# Nanobody recognition of a hydrophobic site on a Bacillus response regulator

A protein surface that mixes aromatic side chains with exposed backbone and charged groups poses a problem of balance: a binder must cover the nonpolar area without stranding polar atoms away from water. Such a site was examined on a response regulator from the Bacillus cereus group, using a nanobody of 115 residues. All structures and all effects on binding were computational judgements, drawn from how a structure-predicting model rated the interface, and none was measured.

Target sequence: MQKVVLGMKYEPFYKFFLDHFQGDFDICETNINKFEDVNTYVSQYKPEVLIFAEQFLEFEDEDNKDEKIIELIKSLSKNIRVCYMCIRNIDDPFFDQLKELGITDIFYTPEIDMNRIKQQLKKRANKDNVVFYGTTEPIK

Starting nanobody: EVQLVESGGGLVQAGESLRLSCAASGSTSNIVGMGWYRQPPGKQREGVAAILLFSLKIYAESVKGRFAISKANAKNTVYLQMNSLRPEDTAVYYCKVDKLKSEYWGQGTQVTVSS

In silico complex, binder last:
């Protein structure tokens, strides 16, 4: 089972993620409240996967959120697969920056199928295999 | 600040349906979850249903299959369709809106289910 750190604060969402992924992934027991603490937990637990949701983390500098996310990703070991969850327009130029850093797992729509995230993470991270930018199902 | 407007409560017979609504206004851009809690007579307030960012839905076991939560994103309005109502569903139902650092509660609406 892959070892996962969840970079998210909001307890109902965290619990939902735990319950859905339990038995398929080794979820590290963490309590990450601030975005600035994510790297500390990643360094401590040395996970194979970091899943973080920007809407569920406190940022000390909300005005420079994109820059801070880029800084975090650059600081991580290249062995760590980053799964980035957000709600942004498909045309957001920030996605191009993430792709340049080699991020392959981006879930950006207001409606996400948790089973699709789980199945994507079961596949080997590889730029040639799968790049997932959102859901292909109709949004109601 | 977030302002909540609740509607849809009332008195119904067992087996009937009600639909609650809760419209959020004001500073709504950072809402991470919306939903309902209820307080039955003489009991502690308990969670009923919530819809989170990414359209993720959570239900209490006692209401699964009978209640359905939904959201009209353009209106920041959440709905609770309550079907096959039972006397034990009698409670004051509260809308709750969550941000990361704060929560907002509606004033509550009475739902009474008679046998």
């Amino acid at each position: 089972m892959q070892k996962v750190v969840l970079g998210m604060k909001y307890e109902p969402f965290y619990k939902f993620f735990l319950d859905h992924f339990q038995g398929d992934f080794d979820i590290c027991e963490t309590n990450i409240n601030k975005f600035e603490d994510v790297n500390t937990y990643v360094s401590q637990y040395k996970p194979e996967v970091l899943i973080f949701a920007e809407q569920f983390l406190e940022f000390e500098d909300e005005d420079n959120k994109d820059e801070k996310i880029i800084e975090l990703i650059k600081s991580l070991s290249k062995n760590i697969r980053v799964c980035y969850m957000c709600i942004r327009n498909i045309d957001d130029p920030f996605f191009d920056q993430l792709k340049e850093l080699g991020i392959t797992d981006i879930f950006y729509t207001p409606e996400i199928d948790m089973n699709r995230i789980k199945q994507q993470l079961k596949k080997r991270a590889n730029k040639d295999n799968v790049v997932f930018y959102g859901t292909t199902e109709p949004i109601k | 600040e977030v302002q909540l407007v609740e509607s849809g409560g009332g008195l119904v017979q067992a087996g009937e349906s009600l639909r609650l609504s809760c419209a959020a206004s004001g500073s709504t851009s950072n809402i991470v979850g919306m939903g309902w809690y209820r307080q039955p007579p003489g009991k502690q307030r308990e969670g009923v249903a919530a819809i989170l960012l990414f359209s993720l839905k959570i239900y209490a076991e006692s209401v699964k299959g009978r209640f359905a939560i939904s959201k009209a994103n353009a209106k920041n309005t959440v709905y609770l369709q309550m079907n096959s109502l039972r006397p034990e569903d009698t409670a004051v139902y509260y809308c709750k809106v969550d941000k990361l650092k704060s929560e907002y509660w509606g004033q509550g609406t009475q739902v009474t289910v008679s046998s």

Residues were numbered sequentially along each chain, without an antibody numbering scheme. In the starting model, the nanobody's CDR2 lay against a largely hydrophobic patch that included target Phe13, Phe16, Phe56, Ile87 and Ile112. CDR1 and CDR3 met target Tyr10 and the loop from Phe56 to Glu58. Every substitution below was made in the nanobody, and each variant was built from and compared with the best design so far.

## 1. Val32Asn and Ser55Tyr

This pair was predicted to be strongly harmful. Val32 in CDR1 had rested against target Tyr10 and Phe56, while Ser55 in CDR2 had hydrogen-bonded to the backbone of target Pro110. The variant could not be placed reliably on the target. A polar amide among aromatic rings or a bulky ring in place of serine might each have been responsible.

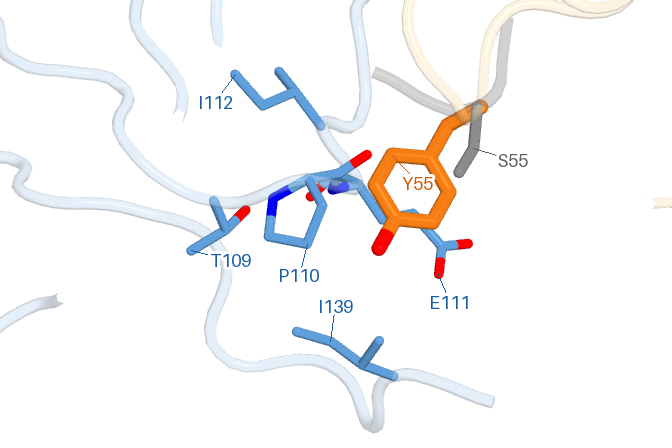
Ser55Tyr laid onto the earlier design's pose near target Pro110, Glu111 and Ile112, with the old side chain gray, the new one orange and target residues blue. In every panel, a dashed line is a polar contact in that particular model; the discussion ignores those that don't recur across predictions.

## 2. Lys101Ser

The prediction for Lys101Ser was helpful, and it was carried forward. This CDR3 lysine had formed a salt bridge with target Glu58. Serine instead hydrogen-bonded to both Glu58 and target Lys9, and the nanobody's Leu100 gained contact with Glu58. A small neutral hydroxyl probably suited a position flanked by opposite charges.

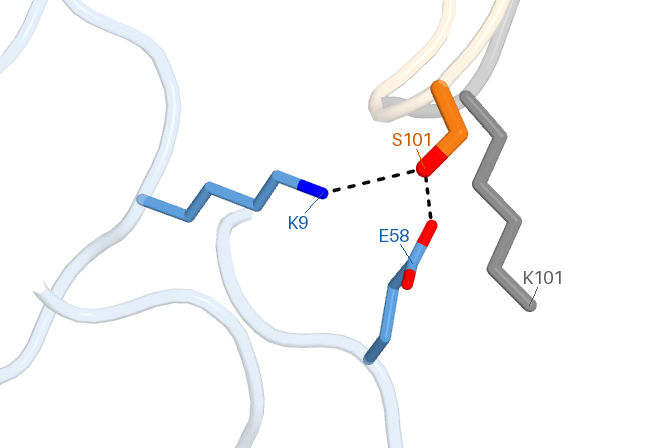
Lys101Ser with target Lys9 and Glu58.

## 3. Phe54Tyr

Phe54Tyr was computed to be very harmful. The CDR2 phenylalanine had sat among target Phe13, Phe56, Met85, Cys86, Ile87 and Ile112, with a main-chain hydrogen bond to Ile112. No dependable pose emerged for the variant, so contacts could not explain why the added hydroxyl fared poorly in this design.

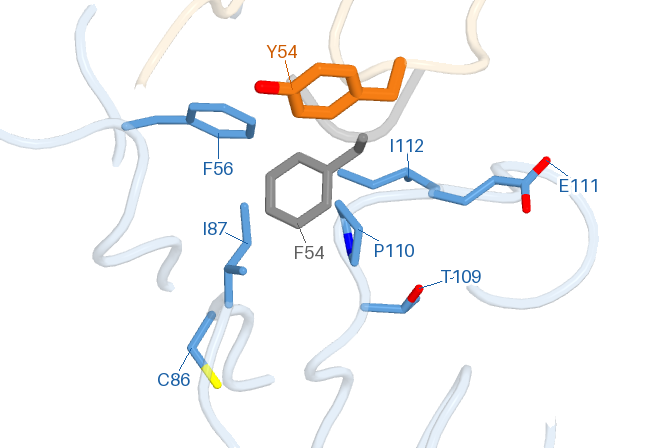
Phe54Tyr with target Phe56, Cys86, Ile87 and Thr109 to Ile112.

## 4. Gly33Ala, Ile58Asp and Leu100Ile

Together these substitutions were predicted to be helpful, and all were kept. Ala33 in CDR1 packed against target Tyr10, which glycine had only grazed. Ile100 retained the leucine's contacts with target Phe56, Leu57 and Glu58 and added Lys9. In CDR2, Asp58 gave up most of the isoleucine's contact with target Pro12 and Phe16, while the nanobody's Leu52 reached Phe16. Closer packing may have contributed, but no single substitution could be credited.

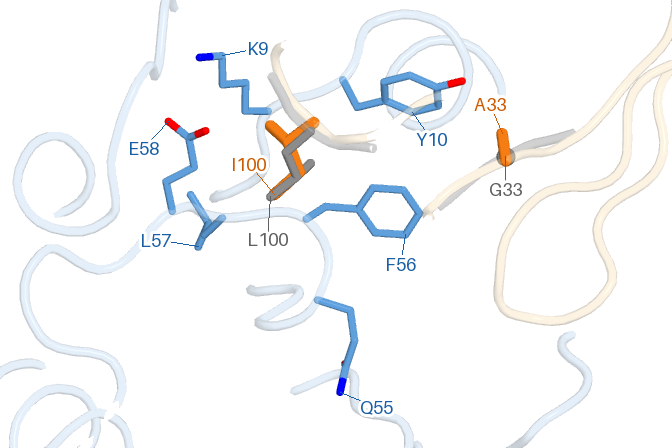
Leu100Ile and Gly33Ala with target Lys9, Tyr10 and Gln55 to Glu58.

## 5. Phe54Val and Ser55Phe

The model judged this combination severely harmful, and its placement became uncertain. Valine was probably too short to fill the pocket between target Phe13, Phe56 and Ile87. Phenylalanine at position 55 also lacked the serine hydroxyl, near target Pro110, and added considerable bulk. The two effects were not separable.

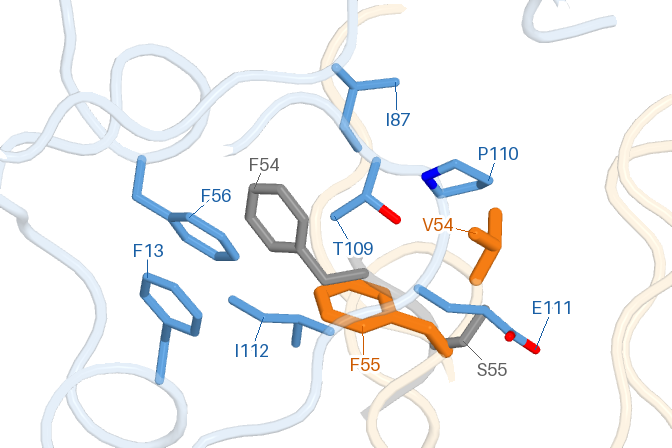
Phe54Val and Ser55Phe laid onto the earlier design's pose near target Phe13, Phe56, Ile87 and Pro110.

## 6. Leu53Ile, Leu56Val and Lys57Trp

A strongly harmful effect was predicted for these CDR2 substitutions. Leu53 had contacted target Gln55, Phe56 and Ile87, Leu56 had met target Phe13, Phe16 and Ile112, and Lys57 had scarcely reached Phe16. Reshaping the leucines or adding a large indole may have disturbed the loop, although no trustworthy complex was available to show it.

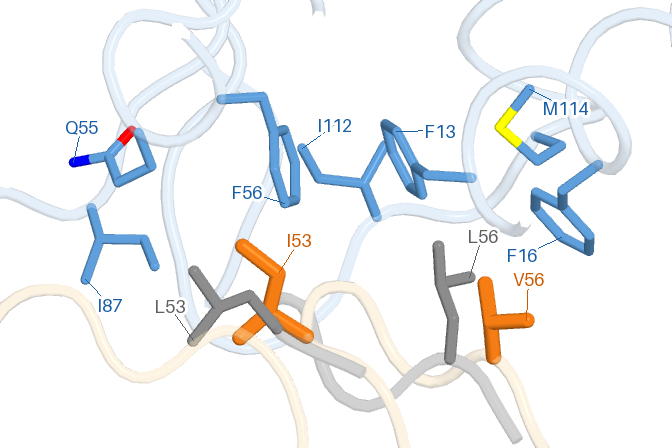
Leu53Ile and Leu56Val with target Phe13, Phe16, Gln55, Phe56 and Ile87.

## 7. Asp98Ser

Asp98Ser was predicted to be harmful. Both side chains at this CDR3 position packed against target Tyr10 and hydrogen-bonded to it, so the contacts did not account for the difference. A carboxylate may simply have been the better partner for a tyrosine hydroxyl.

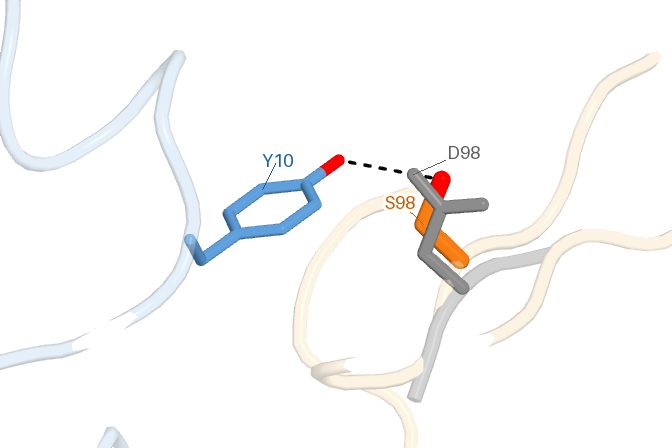
Asp98Ser with target Tyr10.

## 8. Leu52Ile, Leu56Glu and Ser101Glu

The calculation rated this variant highly harmful and gave no credible binding arrangement. Leu52 had spanned target Tyr10, Pro12, Phe13 and Phe16, a fit that different branching could have altered. Glutamate at position 56 would have brought charge into a nonpolar patch, and at position 101 it might have repelled target Glu58. Any of these could have contributed.

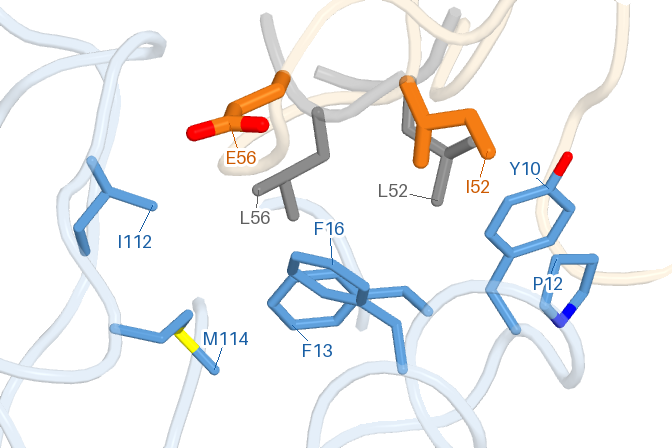
Leu52Ile and Leu56Glu with target Tyr10, Pro12, Phe13, Phe16, Ile112 and Met114.

## 9. Phe54Leu

On its own, Phe54Leu was predicted to be strongly harmful. Leucine preserved the backbone hydrogen bond to target Ile112, still touched Phe13 and Ile87, and gained Pro110, but lost target Phe56, Met85 and Cys86. Hydrophobicity alone appeared insufficient, and the pocket seemed to need the reach and flat face of a ring.

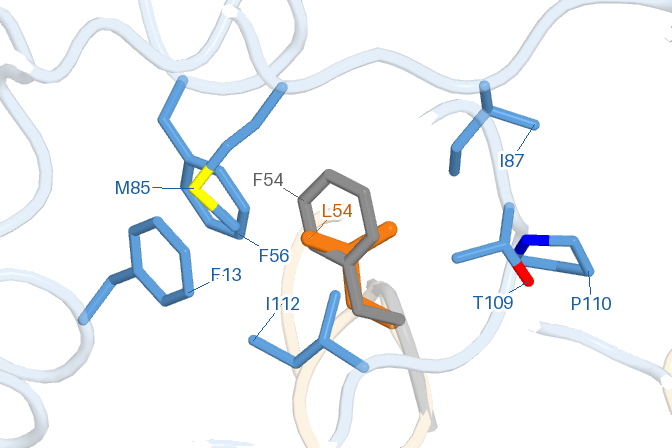
Phe54Leu with target Phe13, Phe56, Met85, Ile87, Pro110 and Ile112.

## 10. Ser55Lys and Ser101Asp

The computed effect of this pair was very harmful. Lys55 kept the main-chain bond to target Pro110 and the packing on Glu111, but lost the serine side chain's hydrogen bond. Asp101 formed a salt bridge with target Lys9 yet lay close to the like charge of target Glu58, with which the nanobody's Ile100 lost contact. The new ion pair apparently did not offset the other changes.

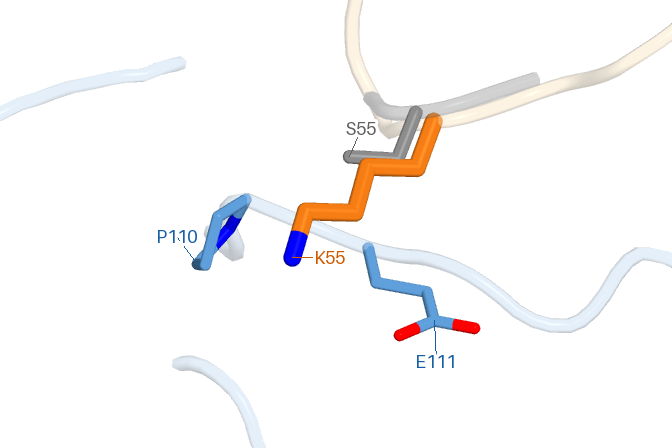
Ser55Lys with target Pro110 and Glu111.

## 11. Phe54Leu and Leu56Ile

This variant was predicted to be harmful, though less so than Phe54Leu alone. Leu54 again missed target Phe56, Met85 and Cys86, this time touching Thr109. Ile56 kept the leucine's partners, target Phe13, Phe16 and Ile112, while the nanobody's Leu52 lost Phe16. The missing ring was the likely liability, and the contacts did not reveal why the penalty was milder.

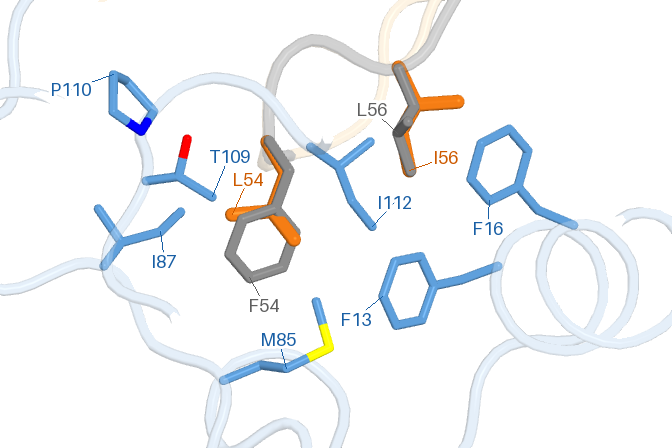
Phe54Leu and Leu56Ile with target Phe13, Phe16, Met85, Ile87 and Ile112.

## 12. Asp58Ala

Replacing the nanobody's Asp58 with alanine was harmful in the prediction. Each side chain only brushed target Phe16, leaving the result unexplained by direct contacts. Aspartate might have acted through loop conformation or overall charge.

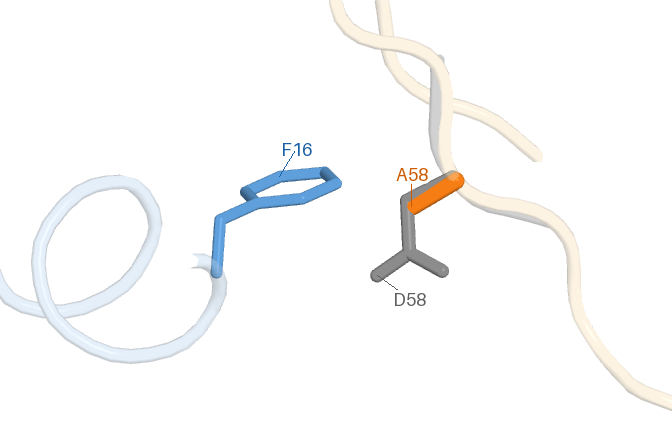
Asp58Ala with target Phe16.

## 13. Phe54Tyr and Ile100Leu

This pair was predicted to be helpful and became the best design so far. Tyr54 retained the phenylalanine's packing and its bond to target Ile112, and added hydrogen bonds to the backbones of target Cys86 and Pro110. Ser55 lost its side-chain bond to Pro110, and Leu100 touched the same residues as isoleucine had.

A satisfied tyrosine hydroxyl offered a plausible explanation, but the substitutions were not separated. This sequence also differed from the poorly rated variant 3 only by Ala33 and Asp58, which suggested that the value of tyrosine depended on the surrounding design.

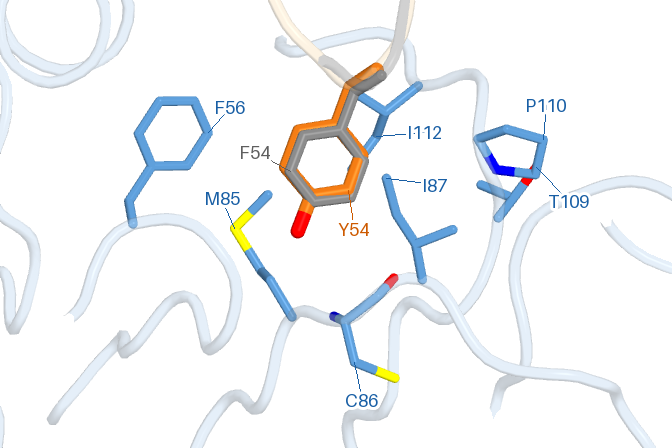
Phe54Tyr with target Phe56, Met85, Cys86, Ile87, Pro110 and Ile112.

## 14. Leu52Phe, Tyr54Leu and Asp98Ser

The predicted outcome was severely harmful. Phe52 and Ser98 kept their predecessors' contacts, whereas Leu54 lost target Phe13, Phe56 and Cys86 along with the tyrosine's hydrogen bonds. The result agreed with the earlier penalties for Leu54 and Ser98, and left the effect of Phe52 unresolved.

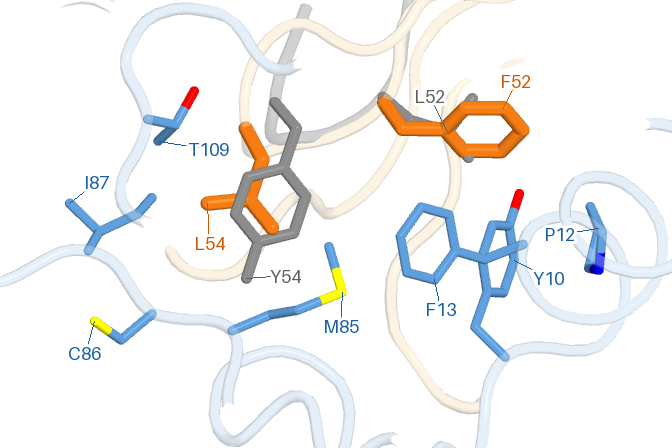
Tyr54Leu and Leu52Phe with target Tyr10, Pro12, Phe13 and Met85 to Ile87.

## 15. Leu52Trp, Tyr54Phe and Leu56Met

These substitutions were jointly computed to be strongly harmful. Trp52 reached no new target residues despite its size. Phe54 kept the ring's packing but lost the hydrogen bonds to target Cys86, Pro110 and Ile112, and Met56 lost contact with Ile112. Because Phe54 had bonded to Ile112 in earlier designs, its altered neighbors may have displaced the loop.

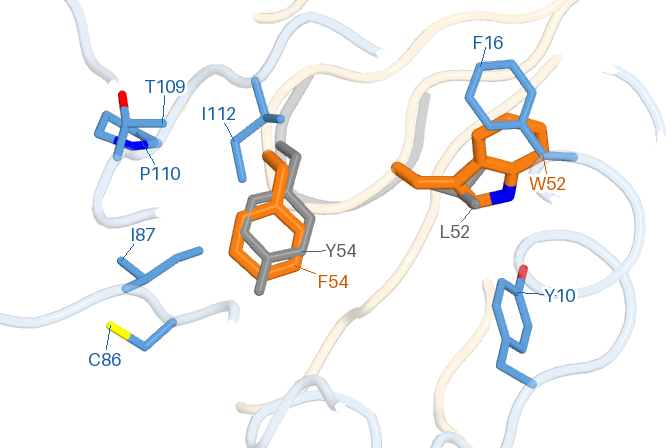
Tyr54Phe and Leu52Trp with target Tyr10, Phe16, Cys86, Ile87, Pro110 and Ile112.

## 16. Leu53Asn and Asp58Leu

The model found this pair very harmful and could not settle on a pose. Asparagine would have put a polar amide where Leu53 had covered target Phe56 and Ile87. Leucine replaced the nanobody's Asp58, which by then packed on target Phe16. Poorer nonpolar packing at position 53 was a reasonable but unisolated cause.

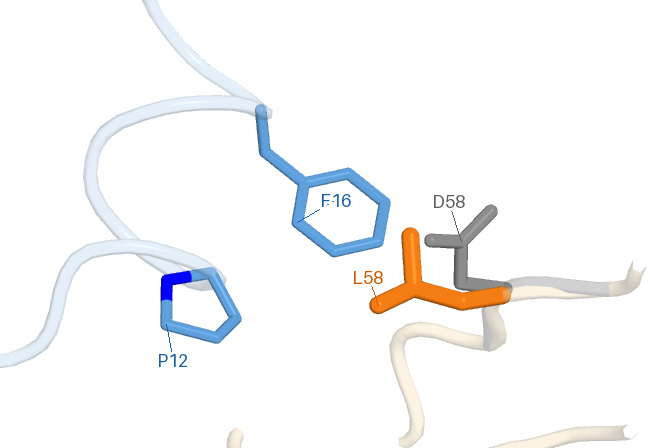
Asp58Leu laid onto the earlier design's pose near target Pro12 and Phe16.

## What the predictions favored at this site

Variant 13 was the best design overall. It carried Gly33Ala, Phe54Tyr, Ile58Asp and Lys101Ser, had a confidently modelled interface, and was predicted to be far better than the starting nanobody.

Final nanobody: EVQLVESGGGLVQAGESLRLSCAASGSTSNIVAMGWYRQPPGKQREGVAAILLYSLKDYAESVKGRFAISKANAKNTVYLQMNSLRPEDTAVYYCKVDKLSSEYWGQGTQVTVSS

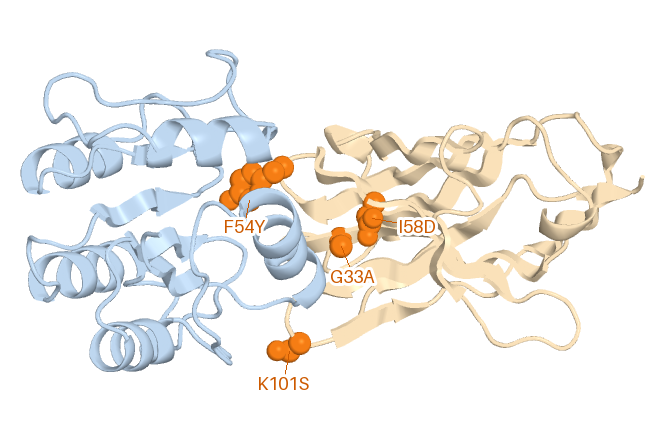
The final complex, with the target pale blue, the nanobody pale orange and side chains that differ from the start as orange spheres.

The predictions favored an interface centered on CDR2, with an aromatic ring at position 54 filling the pocket around target Phe13, Phe56, Met85 and Ile87. Tyrosine, bonded to the backbone of target Cys86, was favored there only in the design containing Ala33 and Asp58. Leucines at nanobody positions 52, 53 and 56 covered the adjoining hydrophobic surface, and serine remained at 55. Val32, Ala33 and Asp98 met target Tyr10, while Leu100 and a neutral Ser101 suited the region of target Lys9 and Glu58. Aspartate was preferred to alanine at nanobody position 58, for unclear reasons.

The clearest things to avoid were leucine at position 54 and serine at 98. Bulky residues at 52 or 55, polar or charged replacements at 32, 53 or 56, and acidic residues at 101 appeared only in unfavorable combinations, so the computed case against each was weaker.